The target is a peptidase MA-like domain-containing protein from unclassified Candidatus Omnitrophota.

Target sequence: MRRLCGYTLAFAFLLYCPVRAWAQSGKSFLTQYATVYYSEDRDLDDFFWKLGGQKLEFTQDKELAKNRIDRLVNRVNLILDMWPKDFKIFIYVERGALQANKVAYYDEGAKAIHISVDYASDGVLAHEIAHAIINKYFSSPIPTKTKEILCQYVDEHLWRDY

Starting minibinder sequence: MSDDEKRLIRALIKMIEREFRGLPDDSRRYLEPILKEIKGNDDGNTSVSLEELIELLEAIRKFTRGKRRRRRRRRR

The predicted pose of the binder on its target:
Amino acid sequence: MRRLCGYTLAFAFLLYCPVRAWAQSGKSFLTQYATVYYSEDRDLDDFFWKLGGQKLEFTQDKELAKNRIDRLVNRVNLILDMWPKDFKIFIYVERGALQANKVAYYDEGAKAIHISVDYASDGVLAHEIAHAIINKYFSSPIPTKTKEILCQYVDEHLWRDY
Amino acid sequence: MSDDEKRLIRALIKMIEREFRGLPDDSRRYLEPILKEIKGNDDGNTSVSLEELIELLEAIRKFTRGKRRRRRRRRR
């Protein structure tokens, strides 16, 4: 199956199967509120460094990573005072170009946050989490300008005393 | 008003309260009556509309962000 010498045909078969299984050969983990997808451990480590600015070590611990994500979600809940039931999202940790030079965005239809490691911060991620929370919390869409103001408020107040 | 609108108004008032606490004492004194009026209205849809709450929040945010920190020190 992973024969290097004969790999041209068998490995080309694996390469020519651009199934989501090879996109899924990237890594993921589950938290209470999210499924987080990432390609390589380095991408995840860099991502969490950007979120917290902490030097080392616990950013490689999966339980610390889960706790960091879930605490950030709960922090946004607290700032907005919005506690939707059964809140679940996807977070795609990407490197390089996002669509239209965006640092991050929330895909409402897919319930998915896309965020670039290169420009990530807890404020950037919290902004997109706020979009997701607002979308789940209200039964009908609120005005786009209002939603964006709330999301900006979240990112500005992320670690203020509460 | 709808339940969603009532929830949004309550969330905005809470955010305004938080911004209010971050203001200098002088500014807080002038805005306190406005805040009390907003909070004291039990029907939640008195003279202050959703749009007015948003504008107030934005005004307070811009005042607190732009006046004291940016002028004195630049953060990147």

All structures and binding effects here are model predictions, and experiments might show otherwise.

## Round 1: position 4

The edit is Asp4 to Gly in binder helix 1, where the aspartate rests against target Phe138 and hydrogen-bonds to target Ser139. Computed against the starting sequence, the edit is strongly negative for binding. No reliable bound arrangement emerges, probably because glycine gives up the side-chain contacts and loosens the helix.

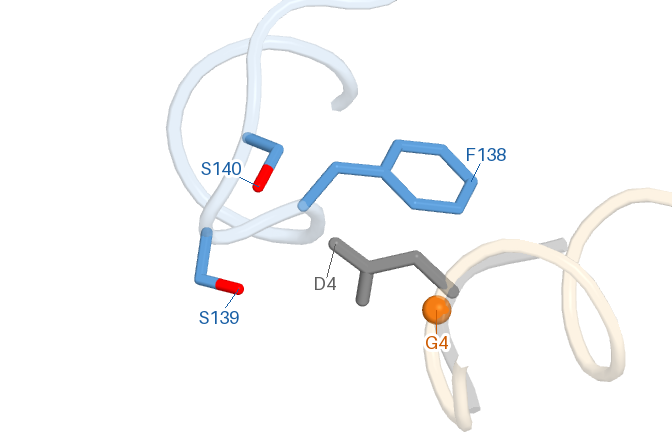
Asp4 to Gly, with the old side chain in gray, the new residue in orange, and target Phe138, Ser139 and Ser140 in blue. Only one of the repeated predictions is pictured each time, with dashes for its possible hydrogen bonds; only those that persist from model to model count as bonds in the text.

## Round 2: positions 7, 8, 12 and 57

The binder edits are Arg7 to Glu, Leu8 to Phe, Leu12 to Trp and Leu57 to Tyr. The old residues respectively touch target Tyr137, Phe138 with Ile142, Leu150 (lightly) and Tyr153. For this binder, the combination is predicted to hinder binding severely. The variant cannot be placed with confidence. Three bulkier side chains may crowd the interface, but no single edit can be blamed.

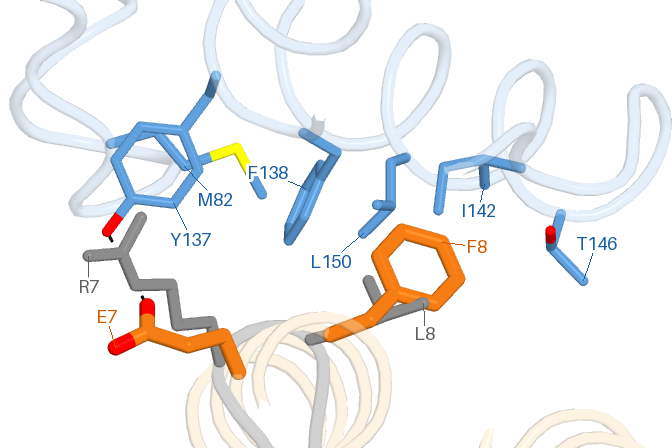
Leu8 to Phe and Arg7 to Glu, near target Tyr137, Phe138 and Ile142.

## Round 3: position 54

Ile54 to Ala shortens a side chain in binder helix 3 that lies against target Thr146. According to the prediction, the edit makes the binder better at holding the target. Alanine keeps that contact, binder Leu50 reaches target Pro143, and binder Glu55 forms a salt bridge with target Lys145, although binder Lys14 leaves target Asp81. The smaller residue may let the helix settle closer. This variant becomes the parent sequence, on which further edits are made.

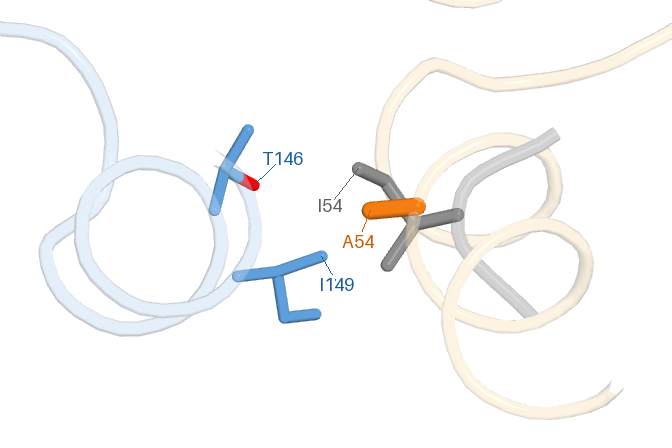
Ile54 to Ala, beside target Thr146 and Ile149.

## Round 4: position 4

Asp4 to Asn neutralizes a binder residue that touches target Phe138 and hydrogen-bonds to the backbone of target Ser139 and Ser140. The modelled variant binds less tightly than the parent sequence. Asparagine retains these contacts and adds a hydrogen bond to target Ser140, so the contacts do not explain the loss.

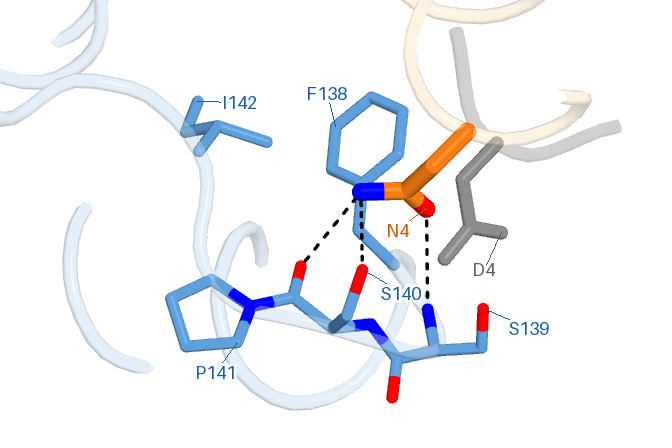
Asp4 to Asn, along the target loop from Phe138 to Ile142.

## Round 5: position 15

Met15 to Leu alters binder helix 1 where it meets target Leu80, Leu150 and Tyr153. With this edit, the binder is expected to bind more tightly. Leucine keeps only the tyrosine contact, but binder Leu12 now sits against target Leu150, and binder Glu19 hydrogen-bonds to target Tyr153. A shorter, less flexible hydrophobic side chain may help its neighbors seat. The edit joins the parent sequence.

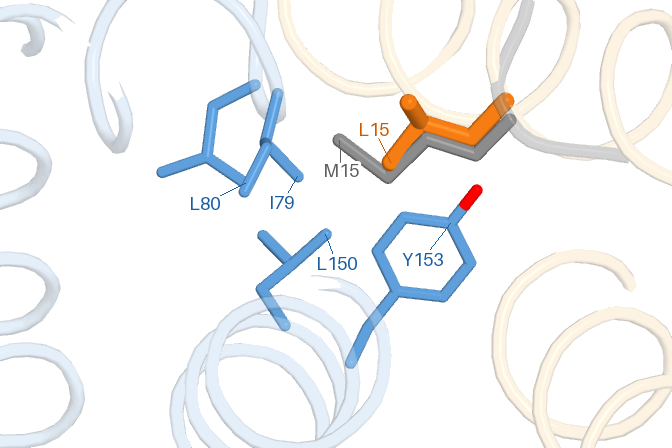
Met15 to Leu, among target Ile79, Leu80, Leu150 and Tyr153.

## Round 6: position 68

Arg68 to Glu reverses a charge in binder helix 3 that lies near the similarly charged target Arg160. Computed against the parent sequence, the edit is flat for binding. Glutamate finds no lasting partner, and the repulsion it removes was probably minor. The parent sequence stays unchanged.

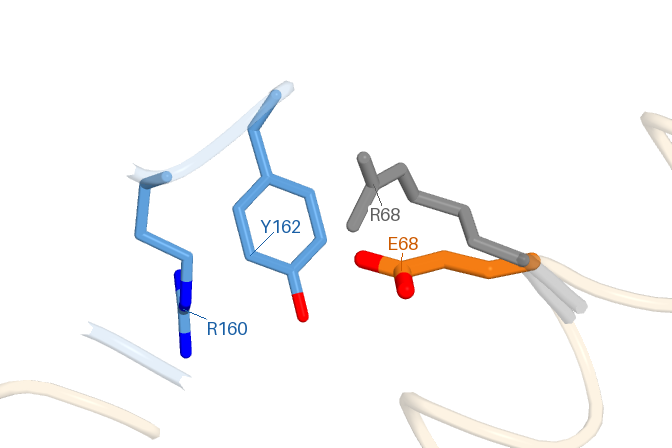
Arg68 to Glu, with target Arg160 and Tyr162.

## Round 7: position 7

Arg7 to Phe replaces a binder residue that lies along target Tyr137 and Phe138 and hydrogen-bonds to the tyrosine's backbone. For this binder, the edit greatly hinders predicted binding. No dependable complex results. A plausible cause is that the rigid ring offers neither arginine's hydrogen bond nor its flexible reach.

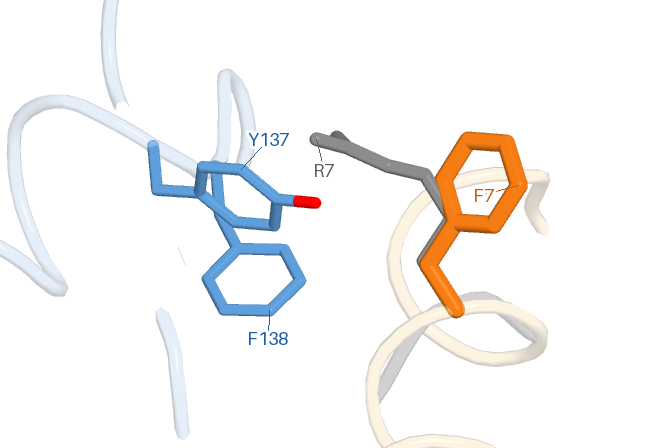
Arg7 to Phe, next to target Tyr137 and Phe138.

## Round 8: position 11

Ala11 to Leu enlarges a binder residue that only grazes target Met82. According to the prediction, the binder is no better or worse at holding the target. Leucine reaches target Leu80 and Leu150, but the binder shifts and its Arg7 loses packing against target Tyr137. Gain and loss may cancel, and alanine stays.

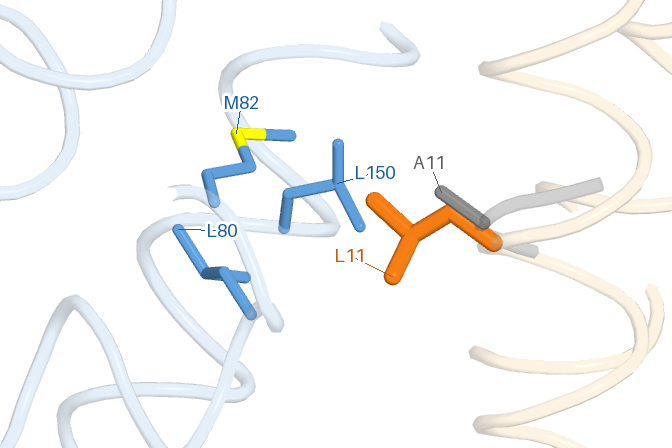
Ala11 to Leu, facing target Leu80, Met82 and Leu150.

## Round 9: position 12

Leu12 to Trp, now made alone, changes a binder residue in contact with target Leu150. The modelled variant binds far less tightly than the parent sequence. It has no well-defined placement, which suggests that the indole ring is too large for the space against this target helix.

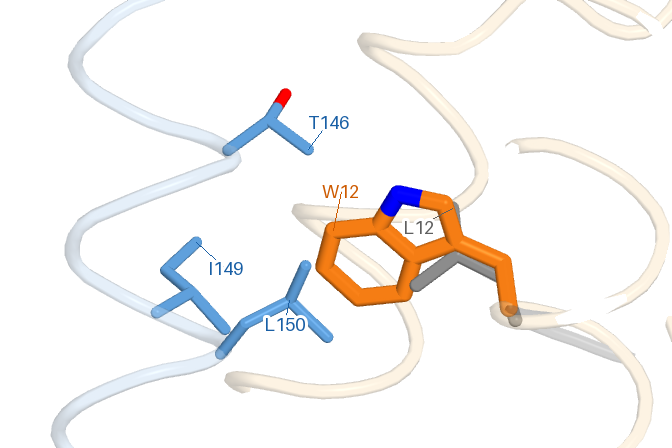
Leu12 to Trp, near target Thr146, Ile149 and Leu150.

## Round 10: position 74

Arg74 to Ile falls in the binder's arginine-rich tail, at a residue with no stable target contact. With this edit, the binder is expected to bind about as tightly. Isoleucine also stays free of the target. A new hydrogen bond from binder Arg7 to target Tyr137 brings no evident benefit, and the edit is not kept.

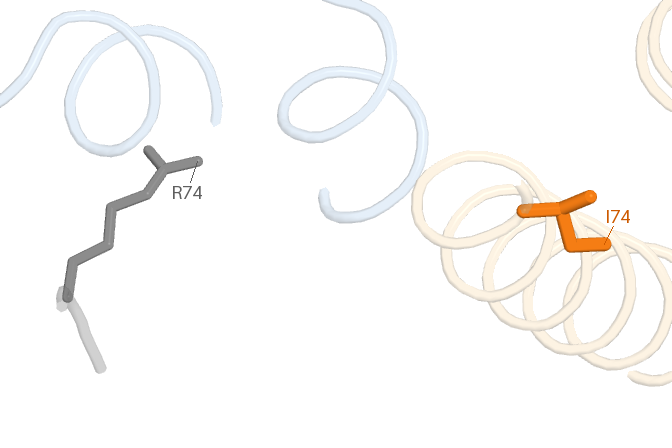
Arg74 to Ile, with the old binder overlaid on the new pose and no target residue close enough to draw.

## Round 11: position 76

Arg76 to Glu reverses the charge of the binder's C-terminal residue, which has no persistent partner on the target. The computed effect relative to the parent sequence is flat. Glutamate is equally unengaged, which probably explains the result, although binder Arg18 and Arg61 gain contacts with target Tyr162 and Gln152, respectively. Arginine is retained.

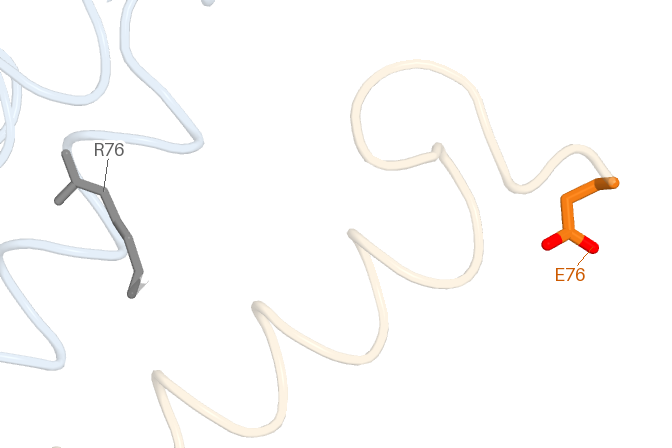
Arg76 to Glu, with the old binder superimposed on the new pose and no target residue nearby.

## Round 12: position 74

Arg74 to Leu again replaces this unengaged arginine in the binder's tail. For this binder, the edit is predicted to be binding-neutral. The binder shifts on the target, but leucine makes no lasting contact, apparently lying too far away to bury its hydrophobic surface. The parent sequence stands.

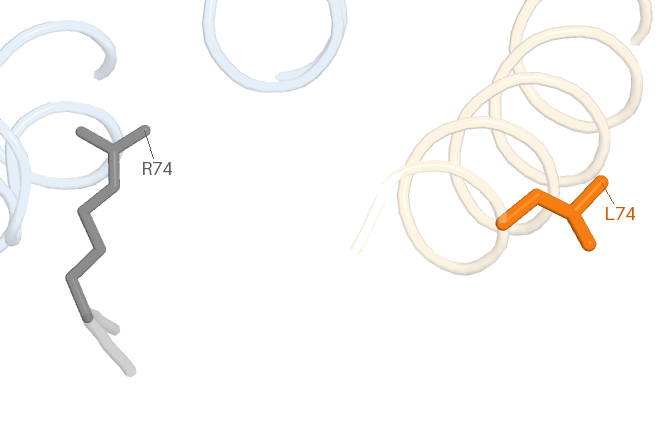
Arg74 to Leu, with the old binder laid over the new pose and no target residue in range.

## Round 13: positions 15, 61, 65 and 72

The binder edits are Leu15 to Arg, Arg61 to Glu, Arg65 to Glu and Arg72 to Gly. Binder Leu15 and Arg61 touch target Tyr153, binder Arg61 and Arg65 form salt bridges with target Glu156, and binder Arg72 is free. According to the prediction, the set makes the binder far worse at holding the target. No credible bound arrangement remains. Acids facing target Glu156 and a charge in a hydrophobic patch are both plausible causes, but their effects cannot be separated.

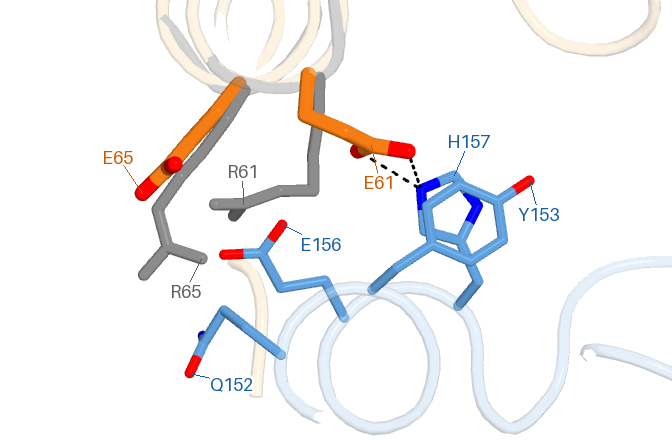
Arg61 to Glu and Arg65 to Glu, opposite target Gln152, Tyr153, Glu156 and His157.

## Round 14: position 72

Arg72 to Gln removes a charge from the binder's tail at a site without sustained target contact. The modelled variant binds about as tightly as the parent sequence. Glutamine likewise finds no partner, suggesting that this charge matters little, and the edit is dropped.

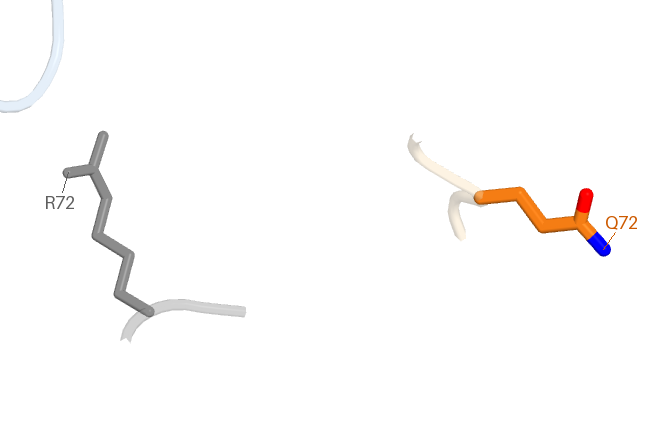
Arg72 to Gln, with the old binder overlaid on the new pose and no target residue nearby.

## Round 15: positions 4, 18, 22 and 61

The binder edits are Asp4 to Thr, Arg18 to Asn, Gly22 to Leu and Arg61 to Met. Binder Asp4 touches target Phe138 and hydrogen-bonds to target Ser139 and Ser140. Binder Arg18 bonds to the backbone of target Ile79, and the glycine has no partner. Binder Arg61 lies against target Tyr153 and His157 and pairs with target Glu156. With these edits, the binder is expected to bind much more tightly.

The binder repositions, and the threonine keeps the phenylalanine contact and hydrogen bonds to both serines. Binder Met61 lies against target Gln152 and Tyr153, while binder Asn18 and Leu22 only brush target Tyr153 and His157, respectively. Binder Leu12 moves from target Leu150 to Thr146, binder Leu15 gains target Leu80, and binder Leu57 gains target Ile149, although binder Glu19 loses target Tyr153. Better hydrophobic packing and a helix steadied by replacing glycine may contribute, but no edit is isolated. All four enter the parent sequence.

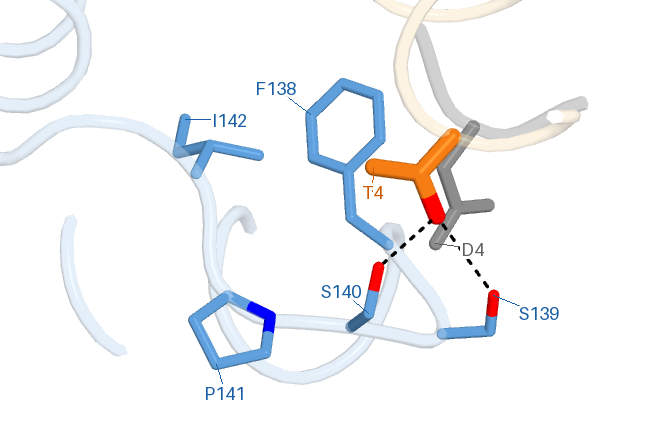
Asp4 to Thr, along the target loop from Phe138 to Ile142.

## Round 16: positions 7, 14, 15 and 18

The binder edits are Arg7 to Trp, Lys14 to Ala, Leu15 to Phe and Asn18 to Asp. The old residues respectively engage target Tyr137 with Phe138, Asp81 (by a salt bridge), Leu80 with Tyr153, and Tyr153 (faintly). Computed against the parent sequence, the set is negative for binding.

Tryptophan adds contacts with target Asp81 and Met82, phenylalanine adds target Leu150, and aspartate meets target Arg160. However, the salt bridge and the hydrogen bond to the backbone of target Tyr137 disappear, and the shifted binder's Leu8 and Leu12 leave target Thr146. These losses may outweigh the added packing, though each edit's share is unknown.

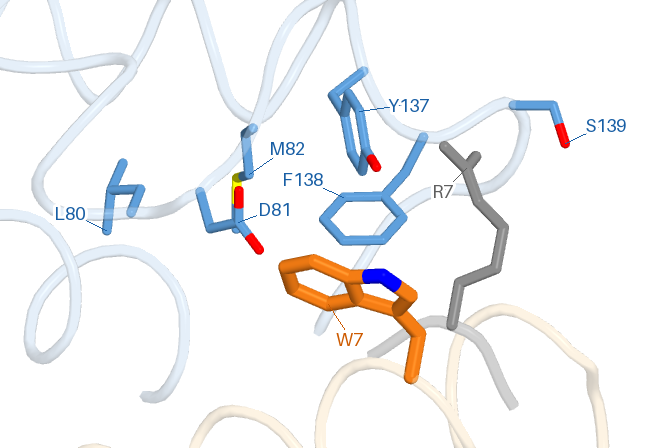
Arg7 to Trp, near target Asp81, Met82, Tyr137 and Phe138.

## Round 17: position 12

Leu12 to Met changes a binder residue resting on target Thr146. For this binder, the edit is binding-neutral in the model. Methionine spans target Thr146 and Leu150, but binder Leu50 and Ala54 lose target Pro143 and Thr146, respectively. The trade appears even, and leucine stays.

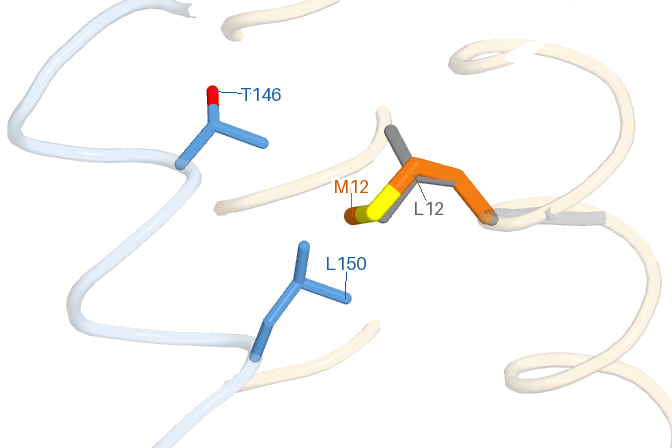
Leu12 to Met, beside target Thr146 and Leu150.

## Round 18: position 14

Lys14 to Arg alters the binder's salt-bridge partner for target Asp81. According to the prediction, the binder holds the target about equally well. Arginine keeps the bridge and adds a hydrogen bond to the backbone of target Leu80. Either positive side chain seems to serve, and lysine is retained.

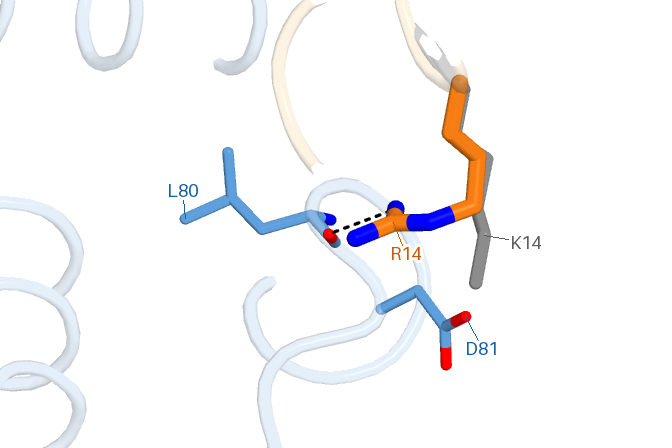
Lys14 to Arg, with target Leu80 and Asp81.

## Round 19: position 3

Asp3 to Pro replaces a residue at the start of binder helix 1 that has no regular target contact. The modelled variant binds about as tightly as the parent sequence. Proline also stays clear of the target, while binder Arg7 gains a hydrogen bond to target Tyr137. The first turn of a helix often tolerates proline, which may explain the result. The edit is not carried forward.

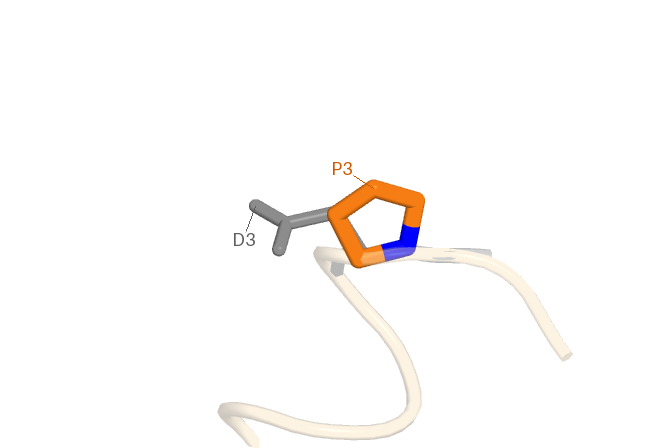
Asp3 to Pro, with no target residue close enough to draw.

## What the predictions favor

The best design comes from round 15 and is predicted to bind far better than the start, with a confidently modelled interface. It carries Asp4 to Thr, Met15 to Leu, Arg18 to Asn, Gly22 to Leu, Ile54 to Ala and Arg61 to Met.

Final sequence: MSDTEKRLIRALIKLIENEFRLLPDDSRRYLEPILKEIKGNDDGNTSVSLEELAELLEAIMKFTRGKRRRRRRRRR

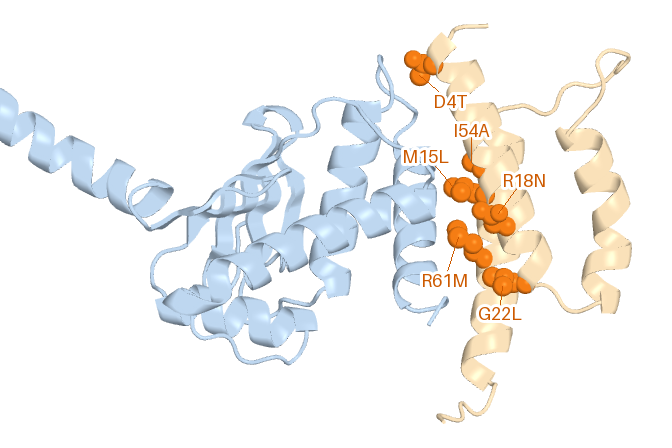
The whole final complex, with the target in pale blue, the binder in pale orange and side chains that differ from the start as orange spheres.

The predictions favor medium-sized, nonaromatic hydrophobic side chains at binder positions 8, 12, 15 and 57, covering target Leu80, Phe138, Ile142, Thr146, Ile149 and Tyr153. A small residue suits binder position 54, and methionine fits at 61, though it appears only alongside other edits.

Around this core, they favor a hydrogen-bonding residue at binder position 4 for target Ser139 and Ser140, with threonine or aspartate looking more suitable than asparagine. The best design also keeps arginine at binder position 7 for the backbone of target Tyr137, and positive charges at binder positions 14 and 65 for target Asp81 and Glu156.

They disfavor glycine at binder position 4, phenylalanine at 7 and tryptophan at 12. Combined edits also argue, less directly, against a charge at binder position 15 and acids facing target Glu156. The single edits at binder positions 3, 68, 72, 74 and 76 leave predicted binding essentially unchanged.